# A nanobody against 7,8-dihydroneopterin aldolase

The target is 7,8-dihydroneopterin aldolase from an Oscillospiraceae bacterium.

Target sequence: MEECETMTSDRIIIKGLEIFAHHGVLPEEKRDGQYFYLDIELSVDLSAASVSDELGDTINYDEVCRIAGEVMTASVYDLIEKAAGEVCTALLKAFPTVEQVDLTLRKPSAPVCRKVDYAAVRLVRGRI

Starting nanobody, numbered sequentially along the chain: QVQLQESGGGLVQAGGSLRLSCAASGNIDDINFEGWYRQAPGKEREFVAGIDYLLKYYADSVKGRFTISRDNAKNTVYLQMNSLKPEDTAVYYCAAFDRFSGDSYWGQGTQVTVSS

Here is the predicted structure of the unmutated complex.
Amino acid sequence: MEECETMTSDRIIIKGLEIFAHHGVLPEEKRDGQYFYLDIELSVDLSAASVSDELGDTINYDEVCRIAGEVMTASVYDLIEKAAGEVCTALLKAFPTVEQVDLTLRKPSAPVCRKVDYAAVRLVRGRI
Amino acid sequence: QVQLQESGGGLVQAGGSLRLSCAASGNIDDINFEGWYRQAPGKEREFVAGIDYLLKYYADSVKGRFTISRDNAKNTVYLQMNSLKPEDTAVYYCAAFDRFSGDSYWGQGTQVTVSS
């Protein structure tokens, strides 16, 4: 069996982080707002925390949610691609030990011509 | 179905303060975000302040002067408006958004008039 190429396989996972924000191209979207949802996976080595039981050896996922919410509500963007990109950038900056952010931003009320559960973008960003 | 009732509007001199209240009733289990919006005569409705769980945020025009808060026991959201200016004169609306359908619910509005 071939070994997979590895970055750490450990993840901190936040799923369904709900944030009300005003991103969108349409004037009514920018005016009234709507719910967005973030699914965030942070690639980070958790071996130390899994042994030590020390909060300082891991990432505080409450802080992850706070930063994501602040970024999502600090500005209004036309595109969810831009909003998602800004969240990825902020998380990589705030948490130096994170190797990669894998982030999906879901927009359930996207103004599309057919019924969908949501429109979304997924960005995968590592350190350069 | 959600009902929203605003109160606390009125006439106040510039530099003064008012506190608006928005009481929510009905089927509120699916409501998380509540916000304040305002509409001056001849203008489009604009966002003022919002509360989403513990996250609070404000339009630039009111930042530092207005504070939003929530009393979960009373299902009531407040807007404390300090250092009021004549340009804050508007009808203020409370709104709530359903998490699943995206439907919005709006109150009837409360008039705030700031005299110079």
């Amino acid at each position: 069996m071939e070994e997979c190429e590895t970055m750490t396989s450990d993840r901190i996972i936040i799923k369904g982080l709900e944030i009300f924000a005003h991103h969108g191209v349409l004037p009514e979207e920018k005016r009234d707002g709507q719910y967005f949802y973030l699914d965030i996976e942070l690639s980070v080595d958790l071996s130390a925390a899994s042994v030590s039981d020390e909060l300082g050896d891991t990432i505080n996922y409450d802080e992850v949610c706070r930063i994501a919410g602040e970024v999502m509500t600090a500005s209004v963007y036309d595109l969810i691609e831009k909003a998602a990109g800004e969240v990825c950038t902020a998380l990589l900056k705030a948490f130096p030990t994170v190797e990669q952010v894998d982030l999906t931003l879901r927009k359930p009320s996207a103004p599309v011509c057919r019924k969908v559960d949501y429109a979304a973008v997924r960005l995968v960003r590592g350190r350069i | 179905q959600v009902q929203l009732q605003e109160s606390g509007g009125g006439l106040v001199q510039a530099g003064g303060s008012l506190r608006l209240s928005c009481a929510a009733s009905g089927n509120i289990d699916d409501i998380n975000f509540e916000g304040w919006y305002r509409q001056a005569p001849g203008k489009e409705r604009e966002f003022v302040a919002g509360i989403d769980y513990l996250l609070k945020y404000y339009a630039d025009s009111v930042k530092g002067r207005f504070t939003i808060s929530r009393d979960n026991a009373k299902n009531t959201v407040y807007l404390q408006m300090n250092s009021l200016k004549p340009e804050d004169t508007a009808v203020y609306y409370c709104a709530a958004f359903d998490r699943f359908s995206g439907d919005s619910y709006w109150g009837q509005g409360t008039q705030v008039t700031v005299s110079s």

Every structure here is modelled, and every gain, loss or lack of change is a computed estimate rather than a measurement.

## The CDR1 and CDR3 contacts

Trial 1. What does p.Gly102Arg, in the binder's CDR3, do to the starting design?

Prediction: The mutation is predicted to be neutral. Gly102 only grazes target Ser109, while the much longer arginine rests against target Pro108. It finds no acidic partner for its charge, which may be why the added contact counts for little. The starting design remains the baseline.

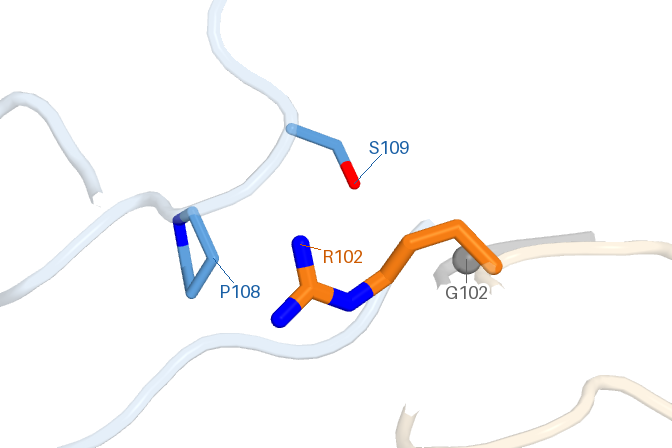
The p.Gly102Arg site with target Pro108 and Ser109, showing the old residue in gray, the new one in orange and target residues in blue. In every panel, a dashed line is a polar contact in that particular model; the text follows the consensus of the predictions, so the two can differ.

Trial 2. How does p.Asn32Gly, in CDR1, compare with the baseline?

Prediction: Predicted binding is much weaker. Binder Asn32 hydrogen-bonds to target Glu18, lies against target Tyr35 and makes a backbone hydrogen bond with that tyrosine. With glycine, the complex cannot be modelled reliably, so there are no new contacts to compare. Removing the amide side chain and loosening the loop could both contribute.

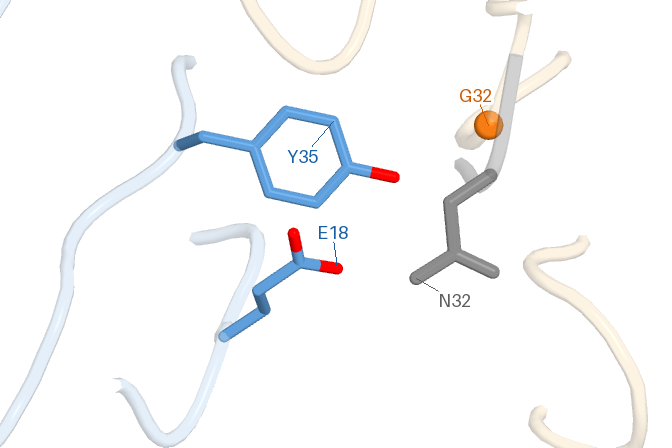
The p.Asn32Gly site with target Glu18 and Tyr35.

Trial 3. What happens when CDR3 receives p.Phe97His?

Prediction: The calculation strongly disfavors it. Binder Phe97 nestles against target Phe20, Asp32 and Tyr35, and forms a backbone hydrogen bond with Tyr35. Histidine keeps that bond and both aromatic neighbors but no longer contacts Asp32. Binder Asp52 newly touches target Phe20, without making up the difference. A smaller, more polar ring probably fills this partly aromatic site less well.

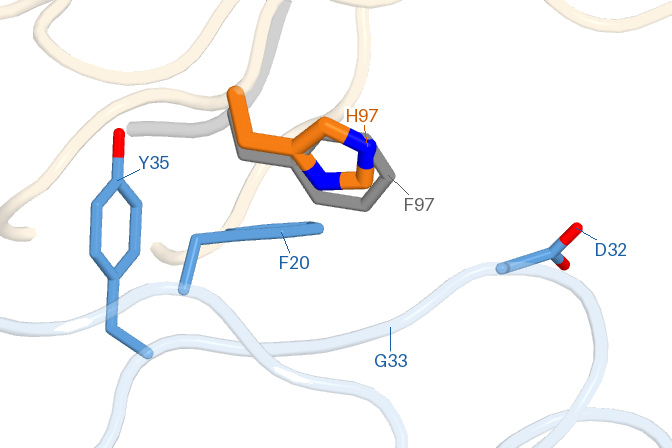
The p.Phe97His site with target Phe20, Asp32, Gly33 and Tyr35.

Trial 4. How does p.Phe97Tyr fare at the same position?

Prediction: The effect is predicted to be neutral. Tyrosine preserves all of phenylalanine's contacts and adds a hydrogen bond to the backbone of target Asp32. That bond may only repay the cost of taking a hydroxyl out of water. Set beside histidine, the result suggests that the site accepts a polar group as long as the six-membered ring remains. The baseline keeps Phe97.

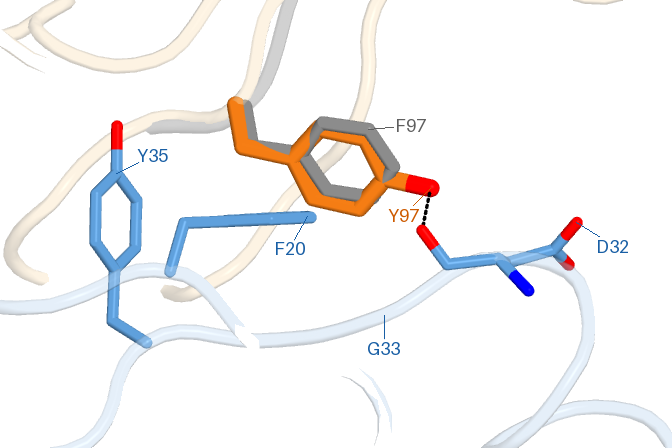
The p.Phe97Tyr site with target Phe20, Asp32, Gly33 and Tyr35.

## CDR2 and the neighboring loops

Trial 5. What is the effect of p.Tyr57Asn, in CDR2?

Prediction: Predicted binding is stronger. Binder Tyr57 hydrogen-bonds to the backbone of target Phe20 and leans on Thr73, in a target helix. Asparagine retains only the Thr73 contact. The contacts alone do not explain the gain, though a compact side chain may fit more easily beside the helix. The design with Asn57 becomes the baseline.

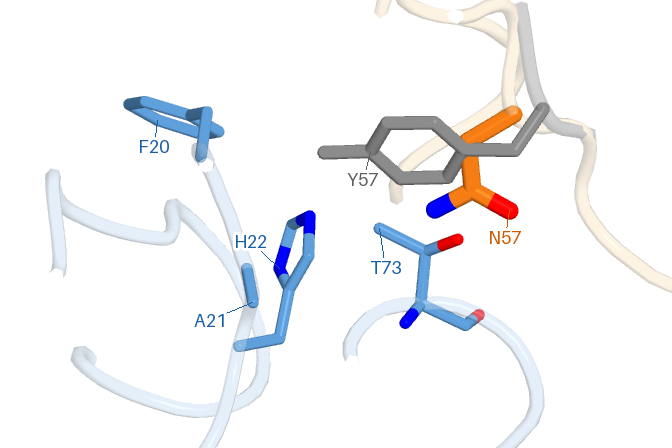
The p.Tyr57Asn site with target Phe20, Ala21, His22 and Thr73.

Trial 6. With Asn57 in place, what does p.Phe97His do?

Prediction: It is predicted to be strongly deleterious. His97 holds on to target Phe20 and Tyr35 but gives up target Asp32, and the binder's framework residue Trp106 loses its contact with Asp32 too. The ring at position 97 may therefore help seat the nearby framework against the target.

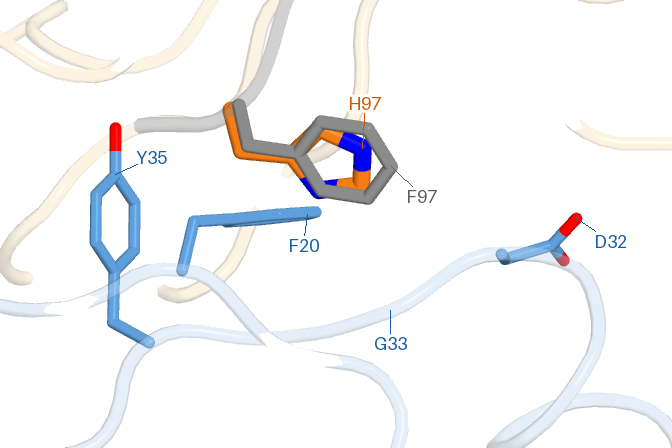
The p.Phe97His site with target Phe20, Asp32, Gly33 and Tyr35.

Trial 7. What follows from combining p.Asn32Gly + p.Phe97His?

Prediction: The pair is heavily disfavored by the calculation. No dependable binding arrangement emerges, so neither new residue can be assigned contacts. Binder Asn32 and Phe97 both engage target Tyr35 in the baseline, and replacing them together plausibly undermines the hold on that strand.

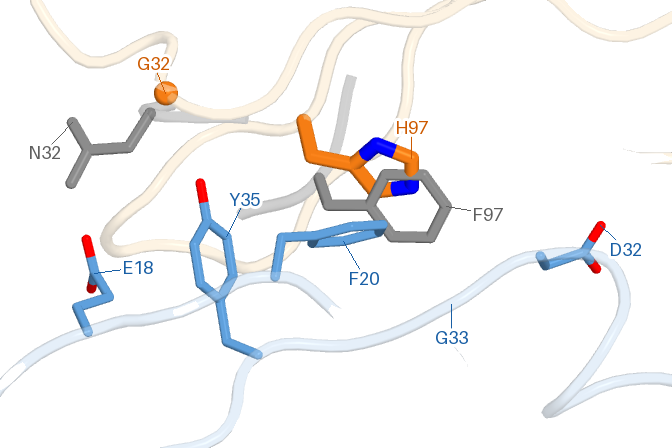
The p.Asn32Gly + p.Phe97His sites with target Glu18, Phe20, Asp32, Gly33 and Tyr35.

Trial 8. How does the binder respond to p.Asp52Gln + p.Phe97His?

Prediction: Modelled binding is far weaker. In the baseline, Asp52 of CDR2 hydrogen-bonds to the backbone of target Phe20 and sits close to the like-charged target Glu18. The double mutant's placement is too uncertain to show what either new residue does. His97 alone already gives a large predicted loss, so this trial says little about glutamine.

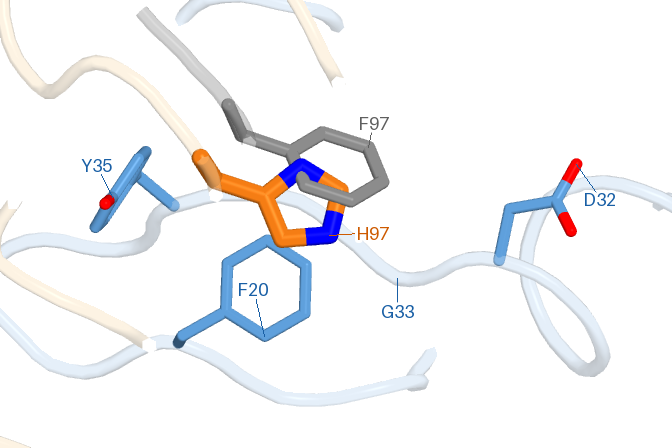
The p.Phe97His site with target Phe20, Asp32, Gly33 and Tyr35.

Trial 9. What does p.Gly102Arg do on the Asn57 baseline?

Prediction: Predicted binding is essentially unchanged. Arginine again trades a glancing contact with target Ser109 for packing against Pro108, while binder Arg99 loses its backbone hydrogen bond with target Tyr37. These changes may offset each other, or both may be minor. Gly102 stays.

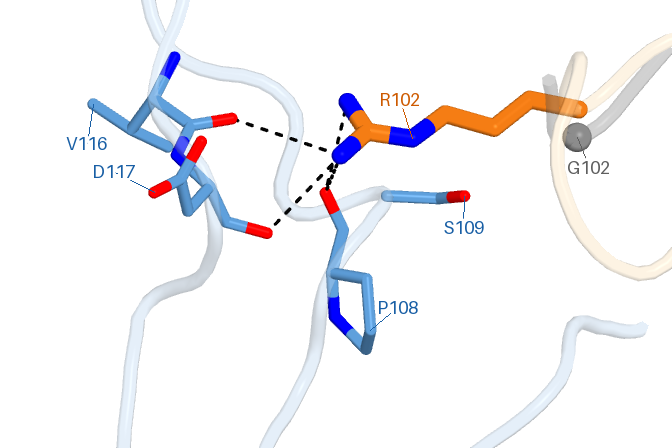
The p.Gly102Arg site with target Pro108, Ser109, Val116 and Asp117.

Trial 10. What is the result of p.Asn32Gly alone on this baseline?

Prediction: The mutation is predicted to be highly deleterious. Glycine loses the hydrogen bonds to target Glu18 and Tyr35 and only brushes the tyrosine. Binder Phe97 also loses its backbone bond with Tyr35. Binder Asp52 moves away from Glu18 and exchanges its bond to the Phe20 backbone for one to Tyr35. Changes across all three binding loops suggest that Asn32 helps align the whole interface.

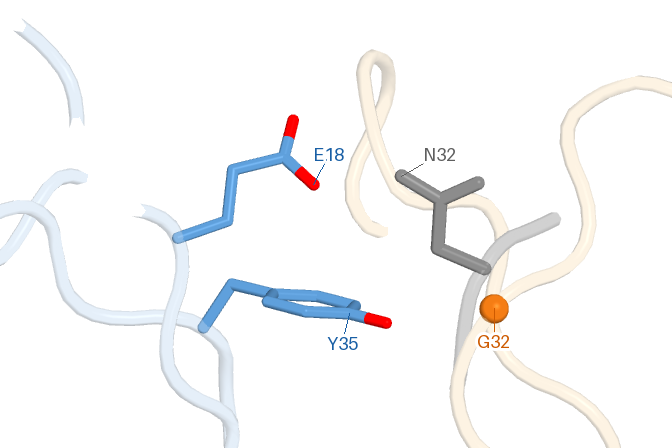
The p.Asn32Gly site with target Glu18 and Tyr35.

Trial 11. How do the CDR3 mutations p.Phe97His + p.Gly102Arg perform together?

Prediction: The calculation disfavors them by a wide margin. Arg102 lies against target Pro108 and hydrogen-bonds to its backbone. His97, however, packs only against target Phe20, although its backbone bond with Tyr35 survives. Binder Arg99 loses its backbone bond with target Tyr37, and binder Trp106 parts from target Asp32. The single mutations point to histidine as the likely cause.

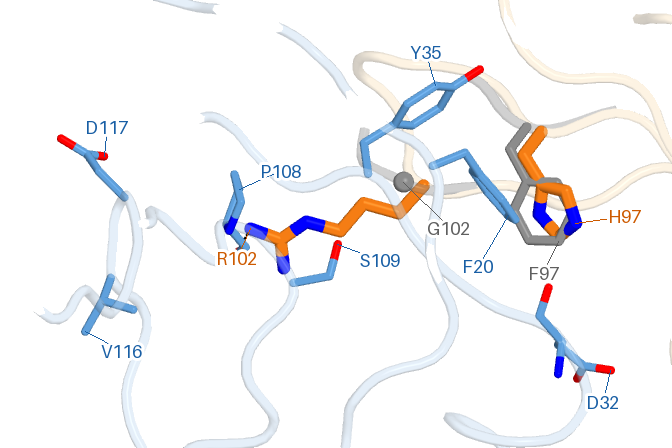
The p.Phe97His + p.Gly102Arg sites with target Phe20, Asp32, Tyr35, Pro108, Ser109, Val116 and Asp117.

Trial 12. What comes of p.Asp52Gln + p.Tyr53Asp, side by side in CDR2?

Prediction: The pair is predicted to be beneficial. Gln52 keeps the hydrogen bond to the target Phe20 backbone, adds bonds to both the backbone and side chain of Glu18, and packs against Ile19. A longer, neutral amide suits this strand chemically because it can donate hydrogen bonds and is not repelled by glutamate. Binder position 53 has no lasting target contact as either tyrosine or aspartate.

Gln52 thus offers the more visible explanation, but neither mutation is tested alone, so the gain belongs to the pair. Both join Asn57 in the new baseline.

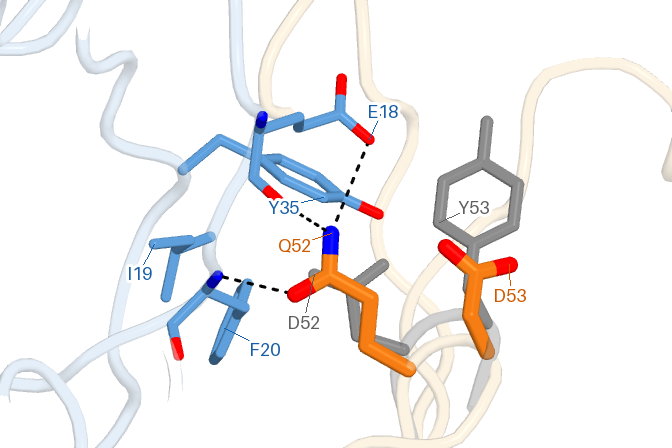
The p.Asp52Gln + p.Tyr53Asp sites with target Glu18, Ile19, Phe20 and Tyr35.

## The loops facing target Phe20, Tyr35 and Pro108

Trial 13. With Gln52 and Asp53 present, what does p.Asn32Gly + p.Phe97His do?

Prediction: Predicted binding is weaker. Both new residues keep their backbone bonds with target Tyr35, but Gly32 lacks the Glu18 bond and the Tyr35 packing, and His97 lacks the contact with target Asp32. Framework Arg45 of the binder newly rests against target Arg31. The drop is smaller than in trial 7, perhaps because the revised CDR2 helps hold the complex together.

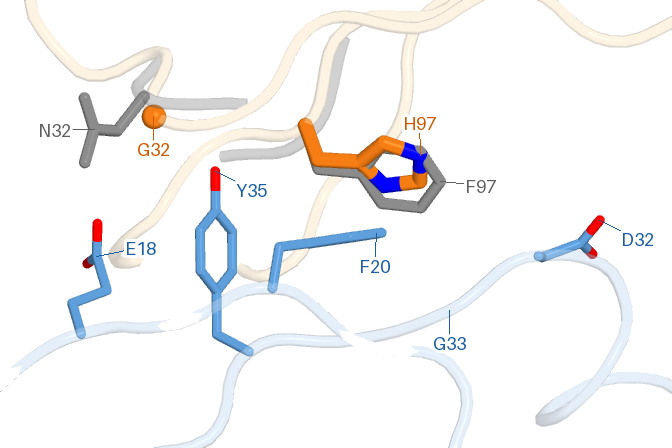
The p.Asn32Gly + p.Phe97His sites with target Glu18, Phe20, Asp32, Gly33 and Tyr35.

Trial 14. How does p.Gly102Arg behave on this baseline?

Prediction: The calculation neither favors nor disfavors it. Gly102 has no consistent target contact here, whereas arginine reaches target Pro108. Meanwhile, binder Gln52 loses its bond to the side chain of target Glu18. Reaching Pro108 again brings no net predicted benefit, and the baseline stands.

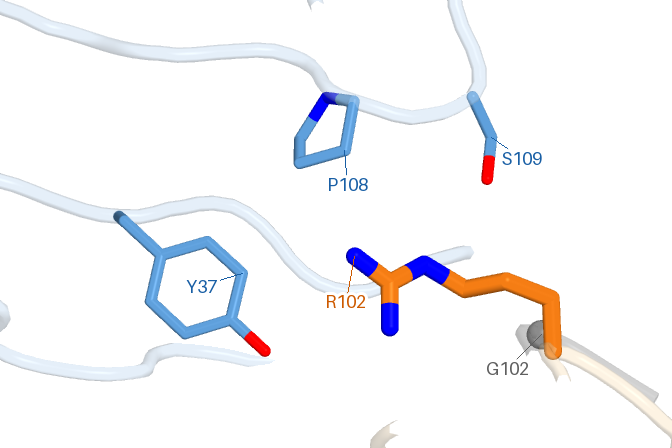
The p.Gly102Arg site with target Tyr37, Pro108 and Ser109.

Trial 15. What about p.Phe97His + p.Gly102Arg in the same setting?

Prediction: This combination is predicted to be strongly deleterious. Arg102 touches target Pro108, but His97 loses target Asp32 and binder Gln52 loses its bonds to target Glu18. Binder Asn32 swaps its backbone bond with target Tyr35 for a side-chain bond. In the framework, binder Tyr37 gains a hydrogen bond to target His22, and Arg45 packs against target Arg31. These gains may reflect a shifted fit, and they do not offset the predicted loss.

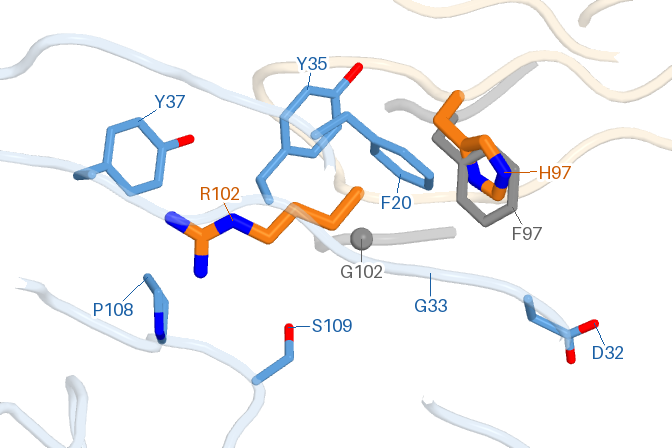
The p.Phe97His + p.Gly102Arg sites with target Phe20, Asp32, Gly33, Tyr35, Tyr37, Pro108 and Ser109.

Trial 16. What is the outcome of p.Leu54Ile + p.Phe97His?

Prediction: Computed binding is much weaker. Position 54, in CDR2, makes no persistent target contact with either side chain. His97 keeps its backbone bond with target Tyr35 but packs only against Phe20. The framework contacts with target His22 and Arg31 reappear, while binder Tyr37 stops packing against target Asp32. The bond from binder Gln52 to the Glu18 side chain and the backbone bond from binder Arg99 to target Tyr37 also disappear. Histidine is the likelier cause, though the effect of Ile54 is not isolated.

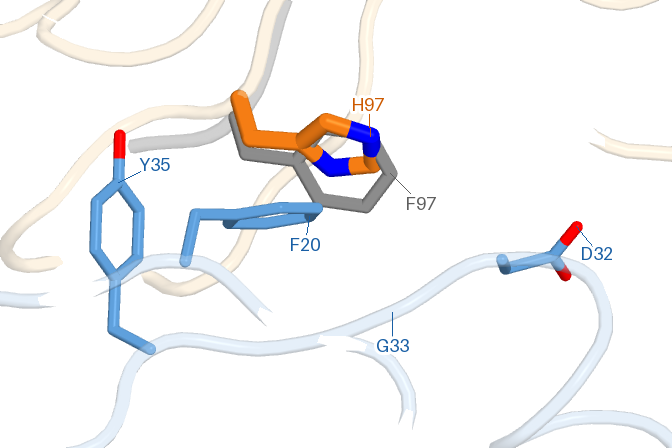
The p.Phe97His site with target Phe20, Asp32, Gly33 and Tyr35.

Trial 17. What does p.Phe97His do by itself on this baseline?

Prediction: It is strongly disfavored by the calculation. His97 retains target Phe20 and Tyr35 but misses Asp32. The framework again gains contacts with target His22 and Arg31, and binder Gln52 and Arg99 lose the same bonds as in trial 16. Histidine is therefore enough to produce a large predicted loss without a second mutation.

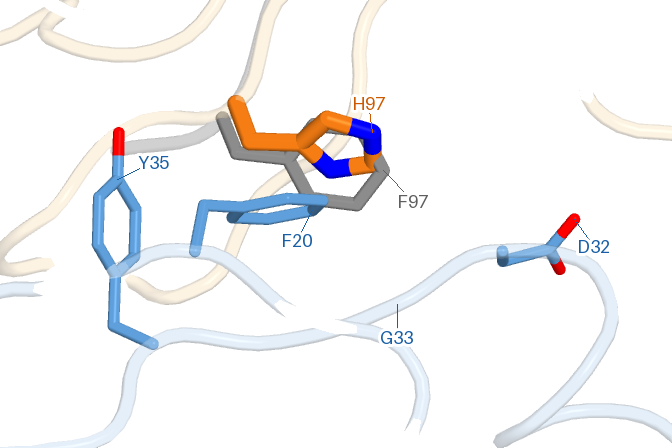
The p.Phe97His site with target Phe20, Asp32, Gly33 and Tyr35.

## The whole interface

The best design comes from trial 12 and carries p.Asp52Gln + p.Tyr53Asp + p.Tyr57Asn. Its predicted binding is stronger than that of the starting nanobody, and its interface is modelled with confidence.

Final sequence: QVQLQESGGGLVQAGGSLRLSCAASGNIDDINFEGWYRQAPGKEREFVAGIQDLLKNYADSVKGRFTISRDNAKNTVYLQMNSLKPEDTAVYYCAAFDRFSGDSYWGQGTQVTVSS

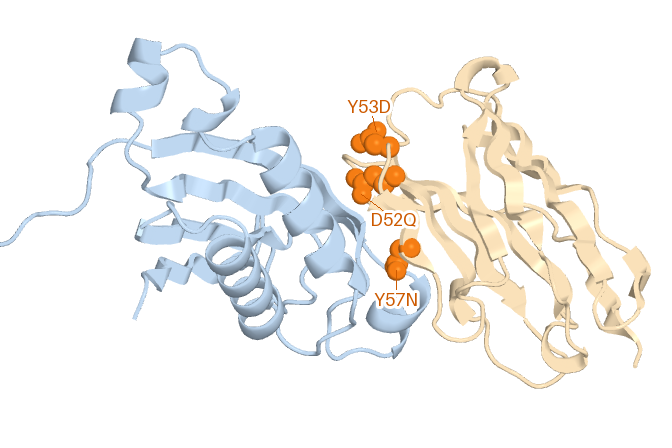
The whole final complex, with the target in pale blue, the binder in pale orange and the side chains that differ from the start as orange spheres.

The predictions favor a binder that holds the target strands carrying Glu18, Phe20 and Tyr35. Binder position 97 calls for phenylalanine or tyrosine, whose ring spans target Phe20, Tyr35 and Asp32. At binder position 32, asparagine supplies an amide for Glu18 while lying against Tyr35. In CDR2, the calculations favor the compact Asn57 beside target Thr73, and the neutral Gln52 near Glu18 when introduced together with Asp53.

Other modelled contacts are never tested by mutation. Binder Phe33 packs against target Phe20 and Tyr35, Phe47 against His22, and Leu55 against Gly69 and Thr73. Binder Arg99 forms a salt bridge with target Glu18, and Arg45 forms one with target Asp32, which binder Tyr37 and Trp106 also contact.

The predictions argue against glycine at binder position 32 and histidine at 97, and give no reason to add arginine at 102. They favor keeping the aromatic and amide contacts around target Phe20, Tyr35 and Glu18 over adding contacts at the edge of the site.